Client: A phenylalanine sits on a helix of the cyanobacterial protein CpcD, ringed by glutamines and charged residues. How does this antibody Fv meet that site?

Target: MTHTYTPDSYRPYIIVASFPGQLPRAICRLYNQIDADDQVRFLQRQVGQGSFFVVFDPPQVLSEQK

Starting Fv: VH: EVQLVQSGAEVKKPGASVKVSCKASGYTSNILYLHWVRQAPGQGLEWIGGIFLPFGVPKYRQKFQGRVTMTADTSTSTVYMELSSLRSEDTAVYYCARGGFYDTSGNLLRYLDVWGQGTLVTVSS VL: DVQVTQSPSSLSASVGDRVTITCRSSQSLLNSIGKNDLSWYLHKPGKAPQLLIYEGSNRASGVPDRFSGSGSGTDFTLTISSLQPEDFATYYCMQMYDFPSTFGQGTKVEIK

Predicted complex (target, then binder):
């Protein structure tokens, strides 16, 4: 059985917000890296505090031939 | 669906403070940012600032820095805007609005799609 | 700060007229994924503003087909193809590309 990921289900890019003295929090998951980078640009400027960055966290692939 | 309901009209004297509330109801878990906008009589819409809800972190237009405080109570889904040292030119209708939220596809929405009904603040001697 | 400037500041029109309002930005509002962070709002006295157009050209849910948005980057246009009695209002463009978010000065559409 083969699983196929689509943009709606495959979202390996996580936008993370980090503020001093608090645990980092995942804000959203996205399919498109360029979109994730642009959202980080927007959030960094709009919020003006803390750090925003993208983490790559792809799902584990279940099919293995070798 | 999301609704924003604001507190009632206020009449204040110069030098006082006013605290306006904005309560979100409906599907509220994806609201990332709440904005405040005002309109004084005969004037256009003026963006005041907003609050990044995941951490309760506000940012204000420089004009209002030092006089405005925005806070959130996540347990009641309510955001507050307090404006101090009121002057007659602060007479306006104050609106809260939702923007900077994520839809189910992860799109960050950079527009104000849901607005509160407005709160008239009158500053008179 | 990013400035957005509307033209005209006011206009007089009759029901059925085609109305065109422009919004110019001091810098490009086109983000890196090809979307414009420019929206248009309708505002009537005593009511909350209403979103008409988002991302420069997309009509918001429930907005009649006579409203359309066009343009990209720095130059944007709101068009009302056939003005209706309920369309007499003030119209605002707004940028949310960069902090602080800013509104145009407004365009008042009045009955002739």
């Amino acid at each position: 059985m083969t699983h196929t990921y689509t943009p709606d289900s495959y979202r390996p890019y996580i936008i993370v917000a980090s503020f001093p003295g608090q645990l980092p929090r995942a804000i959203c998951r996205l399919y498109n890296q360029i979109d994730a980078d642009d959202q980080v640009r927007f959030l960094q400027r709009q919020v003006g505090q803390g750090s925003f960055f993208v983490v790559f966290d792809p799902p584990q692939v279940l099919s293995e031939q070798k | 669906e999301v609704q924003l309901v604001q507190s009632g009209a206020e009449v204040k004297k110069p030098g006082a403070s006013v605290k306006v509330s904005c309560k979100a109801s409906g599907y509220t878990s994806n609201i990332l940012y709440l904005h405040w906008v005002r309109q004084a009589p005969g004037q256009g819409l003026e963006w005041i600032g907003g609050i990044f809800l995941p951490f309760g972190v506000p940012k204000y237009r420089q004009k209002f820095q030092g006089r405005v405080t925005m806070t959130a109570d996540t347990s009641t889904s309510t955001v507050y805007m307090e404006l101090s040292s009121l002057r007659s030119e602060d007479t306006a209708v104050y609106y809260c609005a939702r923007g900077g939220f994520y839809d189910t596809s992860g799109n960050l929405l950079r527009y104000l799609d849901v607005w509160g009904q407005g709160t008239l603040v009158t500053v008179s001697s | 700060d990013v400035q957005v400037t509307q033209s005209p500041s006011s206009l007089s029109a009759s029901v059925g007229d085609r109305v065109t309002i422009t919004c110019r930005s001091s810098q490009s509002l086109l983000n890196s994924i090809g979307k414009n962070d420019l929206s248009w709002y309708l505002h009537k006295p005593g009511k909350a503003p209403q979103l008409l157009i988002y991302e420069g050209s997309n009509r918001a849910s429930g907005v009649p087909d006579r409203f359309s948005g066009s343009g990209s980057g720095t130059d944007f246009t709101l068009t009302i193809s056939s003005l209706q009695p309920e369309d007499f209002a003030t119209y605002y463009c707004m940028q949310m590309y960069d902090f602080p978010s800013t509104f145009g000065q407004g365009t008042k559409v009045e009955i002739k």

Consultant: That residue is Phe42. CDR-H3 and the light chain cover its helix, while CDR-H2 lies across a hydrophobic patch formed by Phe19, Ile27, Val47 and Phe52. All structures and outcomes here are predictions, unsupported by experiment. Antibody residues carry H: or L: for the heavy or light chain, target residues have no prefix, and numbering is sequential along each chain.

Client: What happens with H:Tyr102 to Ser, in CDR-H3?

Consultant: It scores far above the start and becomes the reference, the design that further replacements build on and are judged against. Tyrosine touched Ile27 and Cys28 and hydrogen-bonded to Gln39, whereas serine only grazes Arg11. The pose shifts, bringing H:Phe52 onto Ile27 and Leu43, so the benefit may come from repositioning.

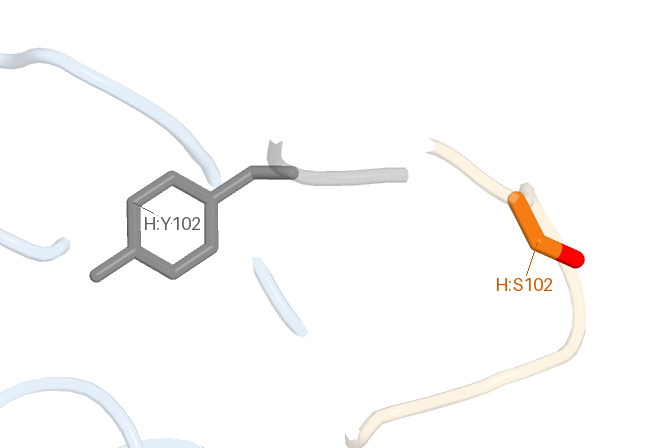
H:Tyr102 to Ser, with the old binder overlaid on the new pose; old side chains are gray, new ones orange and target residues blue, though none is near enough to appear here. The close-ups each come from a single predicted structure, whose polar contacts are dashed; the discussion ignores those that don't recur across predictions.

Client: And H:Phe52 to Tyr, in CDR-H2?

Consultant: That is expected to reduce affinity sharply. The ring keeps Leu43, Val47 and the target's Phe52 but loses Ile27. A hydroxyl is probably costly to bury among these nonpolar groups.

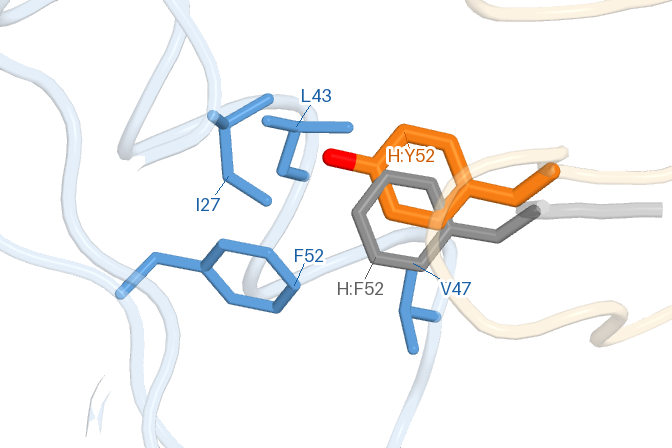
H:Phe52 to Tyr beside target Ile27, Leu43, Val47 and Phe52.

Client: What about H:Tyr33 to Phe together with L:Phe99 to Ser?

Consultant: The pair is superior by the score and becomes the reference. In CDR-H1, the ring now reaches Leu43 and Gln46 as well as Val47. In CDR-L3, serine stays against Gln46 but gives up Phe42 and a backbone hydrogen bond. Better nonpolar packing or less crowding could be responsible, and neither replacement can be credited alone.

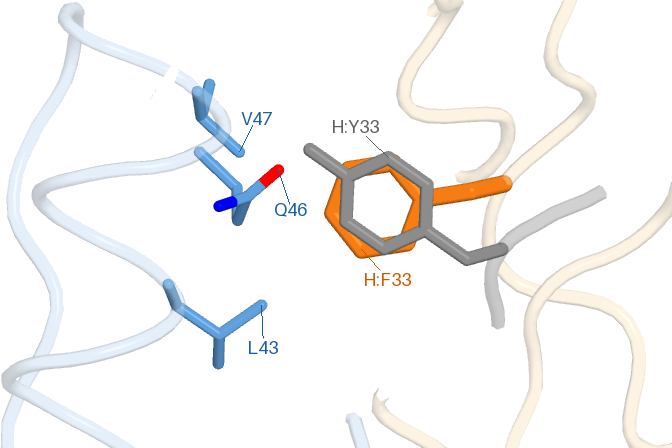
H:Tyr33 to Phe with Leu43, Gln46 and Val47.

Client: How does H:Ser102 to Tyr fare in this background?

Consultant: It is expected to enhance affinity and is carried forward. Where serine merely brushed Arg11, tyrosine regains Ile27, Cys28 and the Gln39 hydrogen bond, and the H:Gly106 backbone also bonds to Gln39. Serine won earlier, so the preference here apparently depends on the surrounding residues and pose.

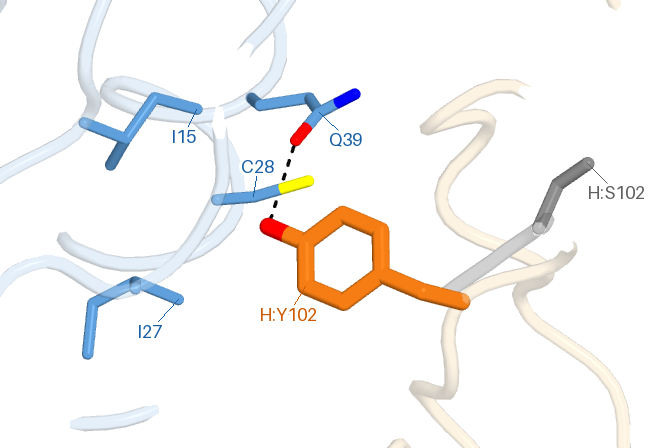
H:Ser102 to Tyr among Ile15, Ile27, Cys28 and Gln39.

Client: What does L:Ile33 to Gln do in CDR-L1?

Consultant: It scores about level, so the reference stands. Glutamine trades contact with Ile34 for a hydrogen bond to Asp38, plausibly an even exchange.

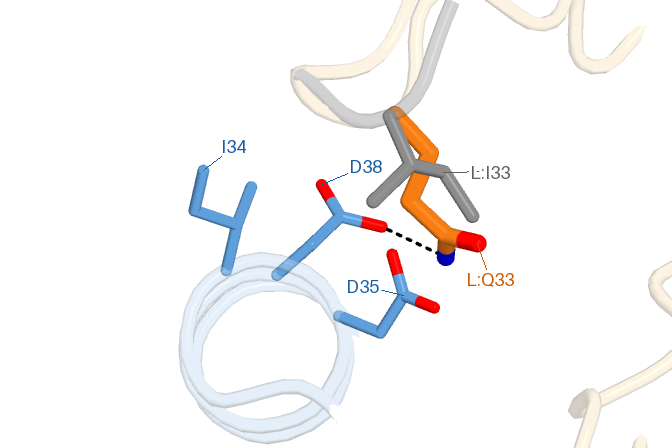
L:Ile33 to Gln near Ile34, Asp35 and Asp38.

Client: And H:Leu108 to Thr, in CDR-H3?

Consultant: This design is inferior by the score. Threonine still touches Gln39 and Phe42 and adds a hydrogen bond to Gln39, but H:Tyr102 and H:Gly106 lose theirs to that residue. A new polar group may disrupt an existing network.

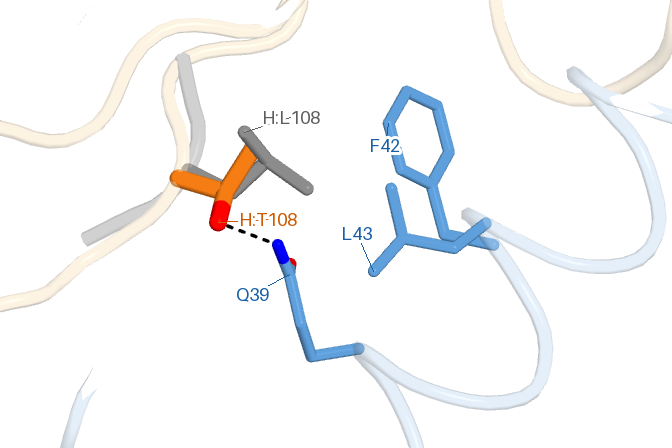
H:Leu108 to Thr with Gln39, Phe42 and Leu43.

Client: What about H:Thr104 to Tyr, in the same loop?

Consultant: Predicted affinity is essentially unchanged, and threonine stays. Both residues hydrogen-bond to Arg11 through their backbone, which probably makes the side chain unimportant.

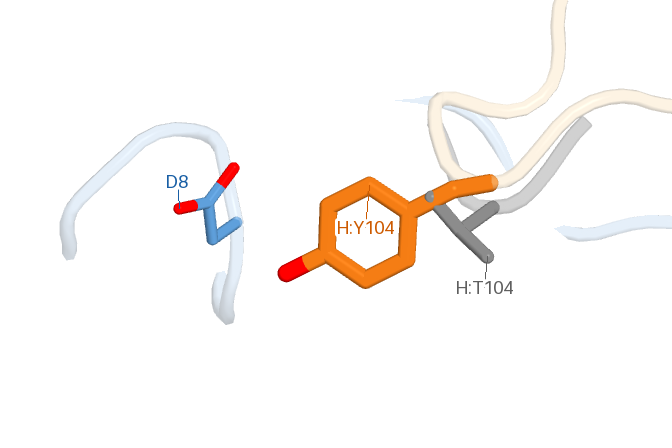
H:Thr104 to Tyr near Asp8.

Client: And H:Arg110 to His, further along?

Consultant: It scores below the reference. Histidine keeps contact with Phe42 but loses the salt bridge to Asp38. Being shorter and mostly neutral, it seems a poor substitute, even though arginine sits near the like-charged Arg45.

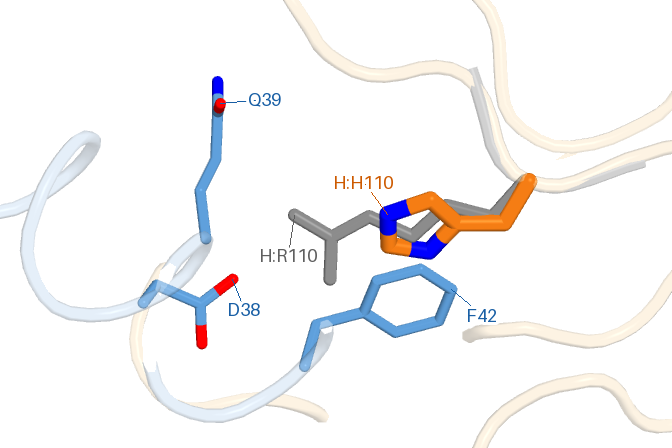
H:Arg110 to His beside Asp38, Gln39 and Phe42.

Client: Suppose H:Arg110 to Phe comes with L:Tyr97 to Gln, in CDR-L3?

Consultant: Together they are expected to reduce affinity. Phenylalanine lies against Phe42 and Gln46 but cannot pair with Asp38. Glutamine retains the backbone bonds to Arg45 and Gln46 without the ring's packing against Arg45. Either loss could matter.

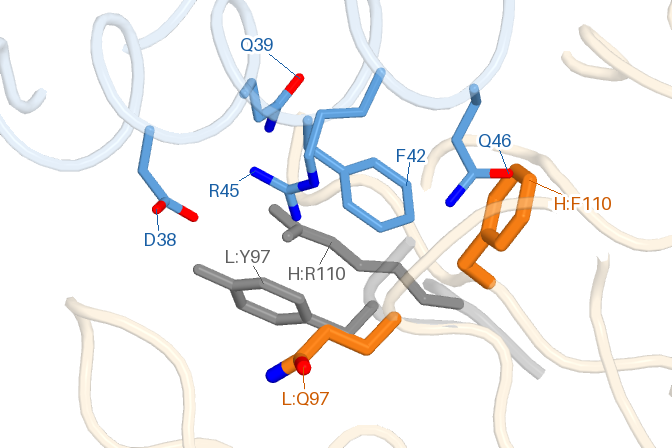
L:Tyr97 to Gln and H:Arg110 to Phe with Asp38, Gln39, Phe42, Arg45 and Gln46.

Client: How about H:Lys59 to Leu, in CDR-H2?

Consultant: It roughly ties with the reference and is not kept. A hydrogen bond to the Arg45 backbone gives way to packing against Gln46 and Val47, which may compensate.

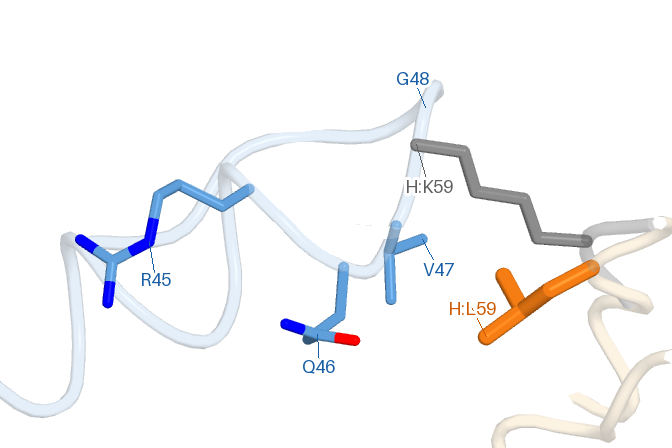
H:Lys59 to Leu alongside Arg45, Gln46, Val47 and Gly48.

Client: What comes of H:Phe52 to Trp?

Consultant: It is inferior by the score. Tryptophan keeps the old partners and adds Ala17 and Ile27, but H:Phe55 loses Ala17 and L:Tyr97 loses its backbone bond to Gln46. The larger ring may gain contact at the expense of other residues.

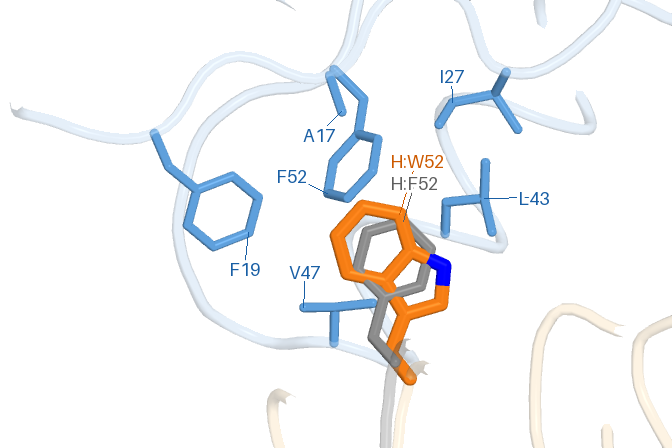
H:Phe52 to Trp amid target Ala17, Phe19, Ile27, Leu43, Val47 and Phe52.

Client: And H:Ser105 to Asp with H:Arg110 to Gln, both in CDR-H3?

Consultant: That design scores below the reference. Position H:105 hardly reaches the target either way, while glutamine keeps Phe42 but forfeits the Asp38 salt bridge. The lost charge pair is the likelier cause, as with histidine, although the added aspartate may contribute.

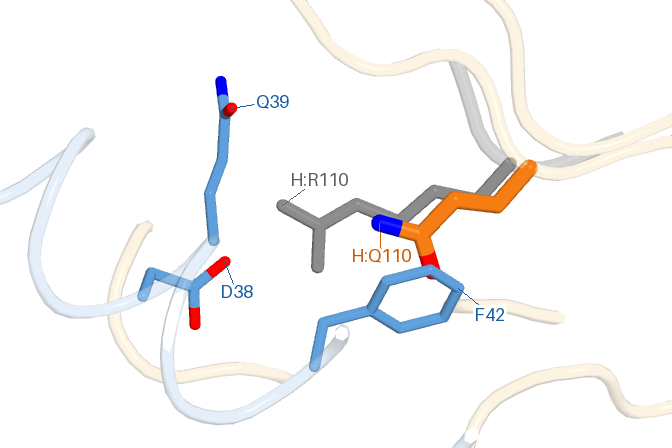
H:Arg110 to Gln near Asp38, Gln39 and Phe42.

Client: What does L:Ser99 to Leu do?

Consultant: It is expected to reduce affinity. Both residues touch Gln46, but with leucine, L:Met96 leaves Phe42, and the hydrogen bonds from L:Tyr97 to Gln46 and H:Lys59 to Arg45 disappear. Bulk here may unsettle the fit, which is consistent with the earlier gain by the pair that removed phenylalanine.

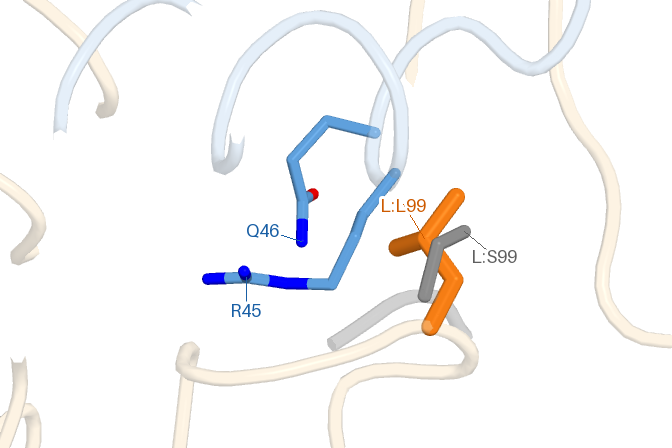
L:Ser99 to Leu beside Arg45 and Gln46.

Client: And H:Phe52 to Asn?

Consultant: It scores far below the reference. Asparagine only skims Phe19 and Val47 and loses the target's Phe52, while nearby loop contacts rearrange. A small polar amide presumably leaves this hydrophobic patch poorly covered.

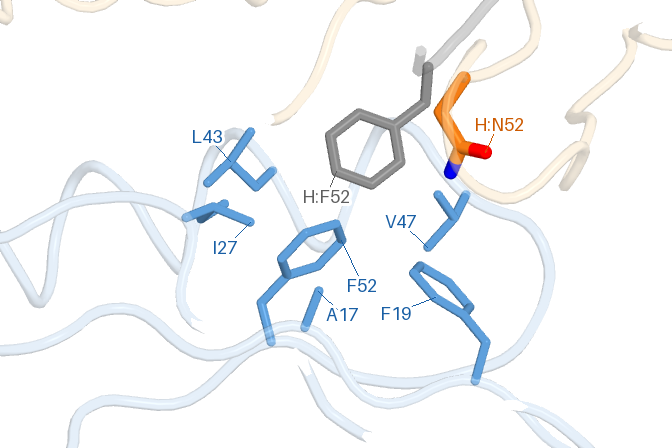
H:Phe52 to Asn with target Ala17, Phe19, Ile27, Leu43, Val47 and Phe52.

Client: What about H:Leu108 to Tyr plus L:Tyr97 to Asp?

Consultant: The combination is inferior by the score. The new tyrosine bonds to the Asp35 backbone but lacks leucine's contact with Phe42. Aspartate forms a salt bridge with Arg45 but loses the ring packing and the backbone bond to Gln46. L:Met96 also leaves Phe42, so the polar gains may not repay the lost packing, though the two effects cannot be separated.

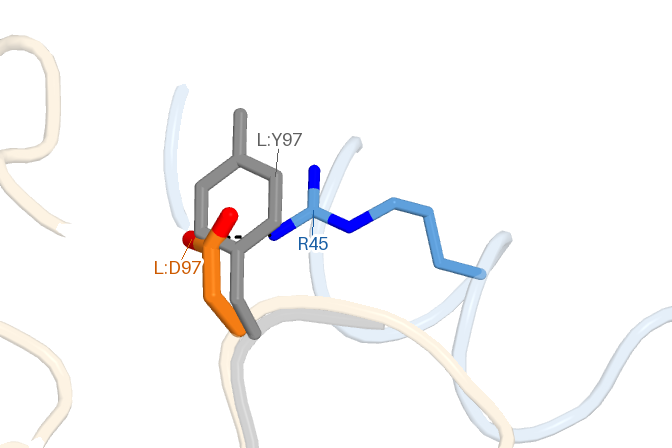
L:Tyr97 to Asp next to Arg45.

Client: How do H:Leu32 to Val, in CDR-H1, and H:Lys59 to Thr fare together?

Consultant: Expected affinity is about the same, and neither is adopted. Valine loses Ile27 and only grazes Leu43, while threonine bonds to the backbone of Gln46 instead of Arg45. Both positions appear tolerant.

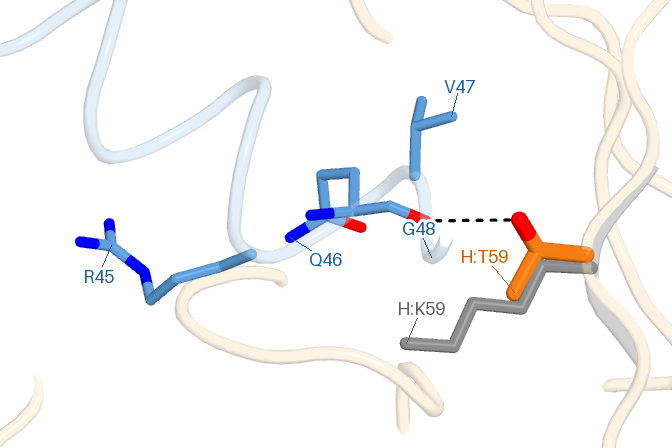
H:Lys59 to Thr with Arg45, Gln46, Val47 and Gly48.

Client: And L:Tyr97 to Trp?

Consultant: It scores on a par with the reference, so tyrosine remains. Tryptophan loses the backbone bond to Gln46 but preserves both the bond and the packing with Arg45, suggesting that either ring can support that arginine.

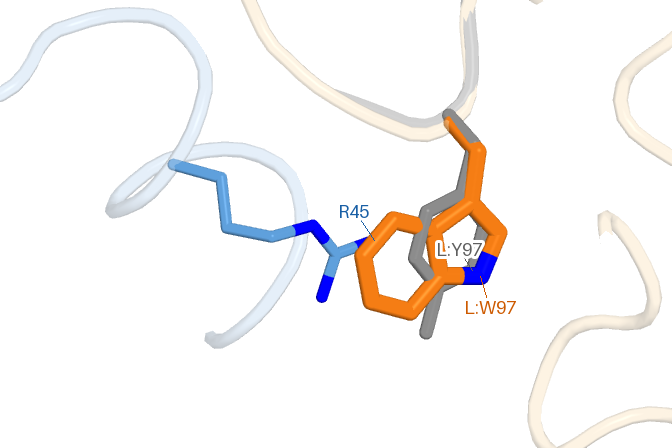
L:Tyr97 to Trp beside Arg45.

Client: What happens with H:Val57 to Met, in CDR-H2?

Consultant: Predicted affinity hardly moves, and the reference holds. Methionine keeps Phe19 and loses Gln49, a contact that seems to matter little.

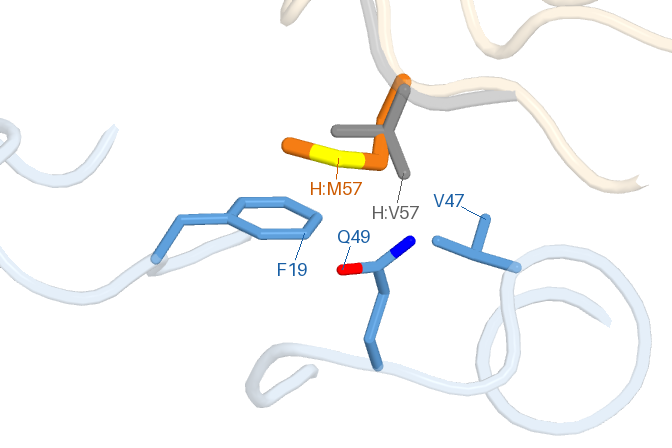
H:Val57 to Met near Phe19, Val47 and Gln49.

Client: Which design is best overall?

Consultant: The one carrying H:Tyr33 to Phe and L:Phe99 to Ser, with H:Tyr102 restored. It scores far above the start, and its interface is predicted with confidence.

Its sequence: VH: EVQLVQSGAEVKKPGASVKVSCKASGYTSNILFLHWVRQAPGQGLEWIGGIFLPFGVPKYRQKFQGRVTMTADTSTSTVYMELSSLRSEDTAVYYCARGGFYDTSGNLLRYLDVWGQGTLVTVSS VL: DVQVTQSPSSLSASVGDRVTITCRSSQSLLNSIGKNDLSWYLHKPGKAPQLLIYEGSNRASGVPDRFSGSGSGTDFTLTISSLQPEDFATYYCMQMYDSPSTFGQGTKVEIK

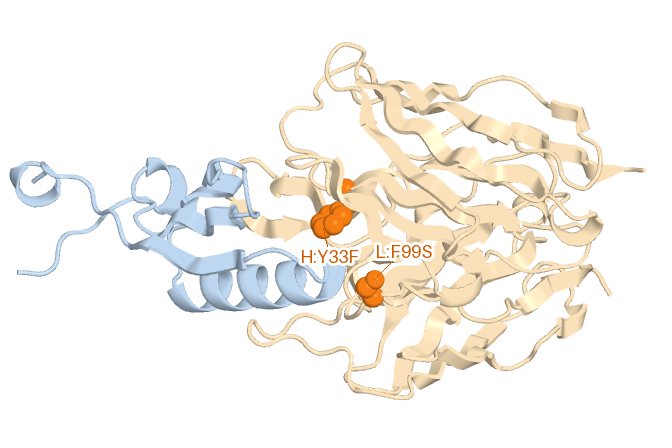
The final complex, with CpcD pale blue, the Fv pale orange and side chains that differ from the start as orange spheres.

Client: So what does this target want from a binder?

Consultant: The predictions favor phenylalanine at H:52 on the hydrophobic patch, where polar groups cost most and a larger ring also hurts. Along the helix, they favor H:Leu108 and H:Arg110 against Phe42, with the arginine's charge paired to Asp38. They prefer H:Phe33 together with a small L:Ser99 around Gln46, and in that setting H:Tyr102 spanning Ile27, Cys28 and Gln39. An aromatic ring at L:97 appears to suit Arg45, though the evidence against polar residues there comes from paired replacements.

Positions H:32, H:57, H:59, H:104 and L:33 tolerate the alternatives tried. The models argue against adding bulk at L:99, giving up the Asp38 salt bridge, or gaining a polar contact at the cost of the packing on Phe42 or the hydrogen bonds around Gln39.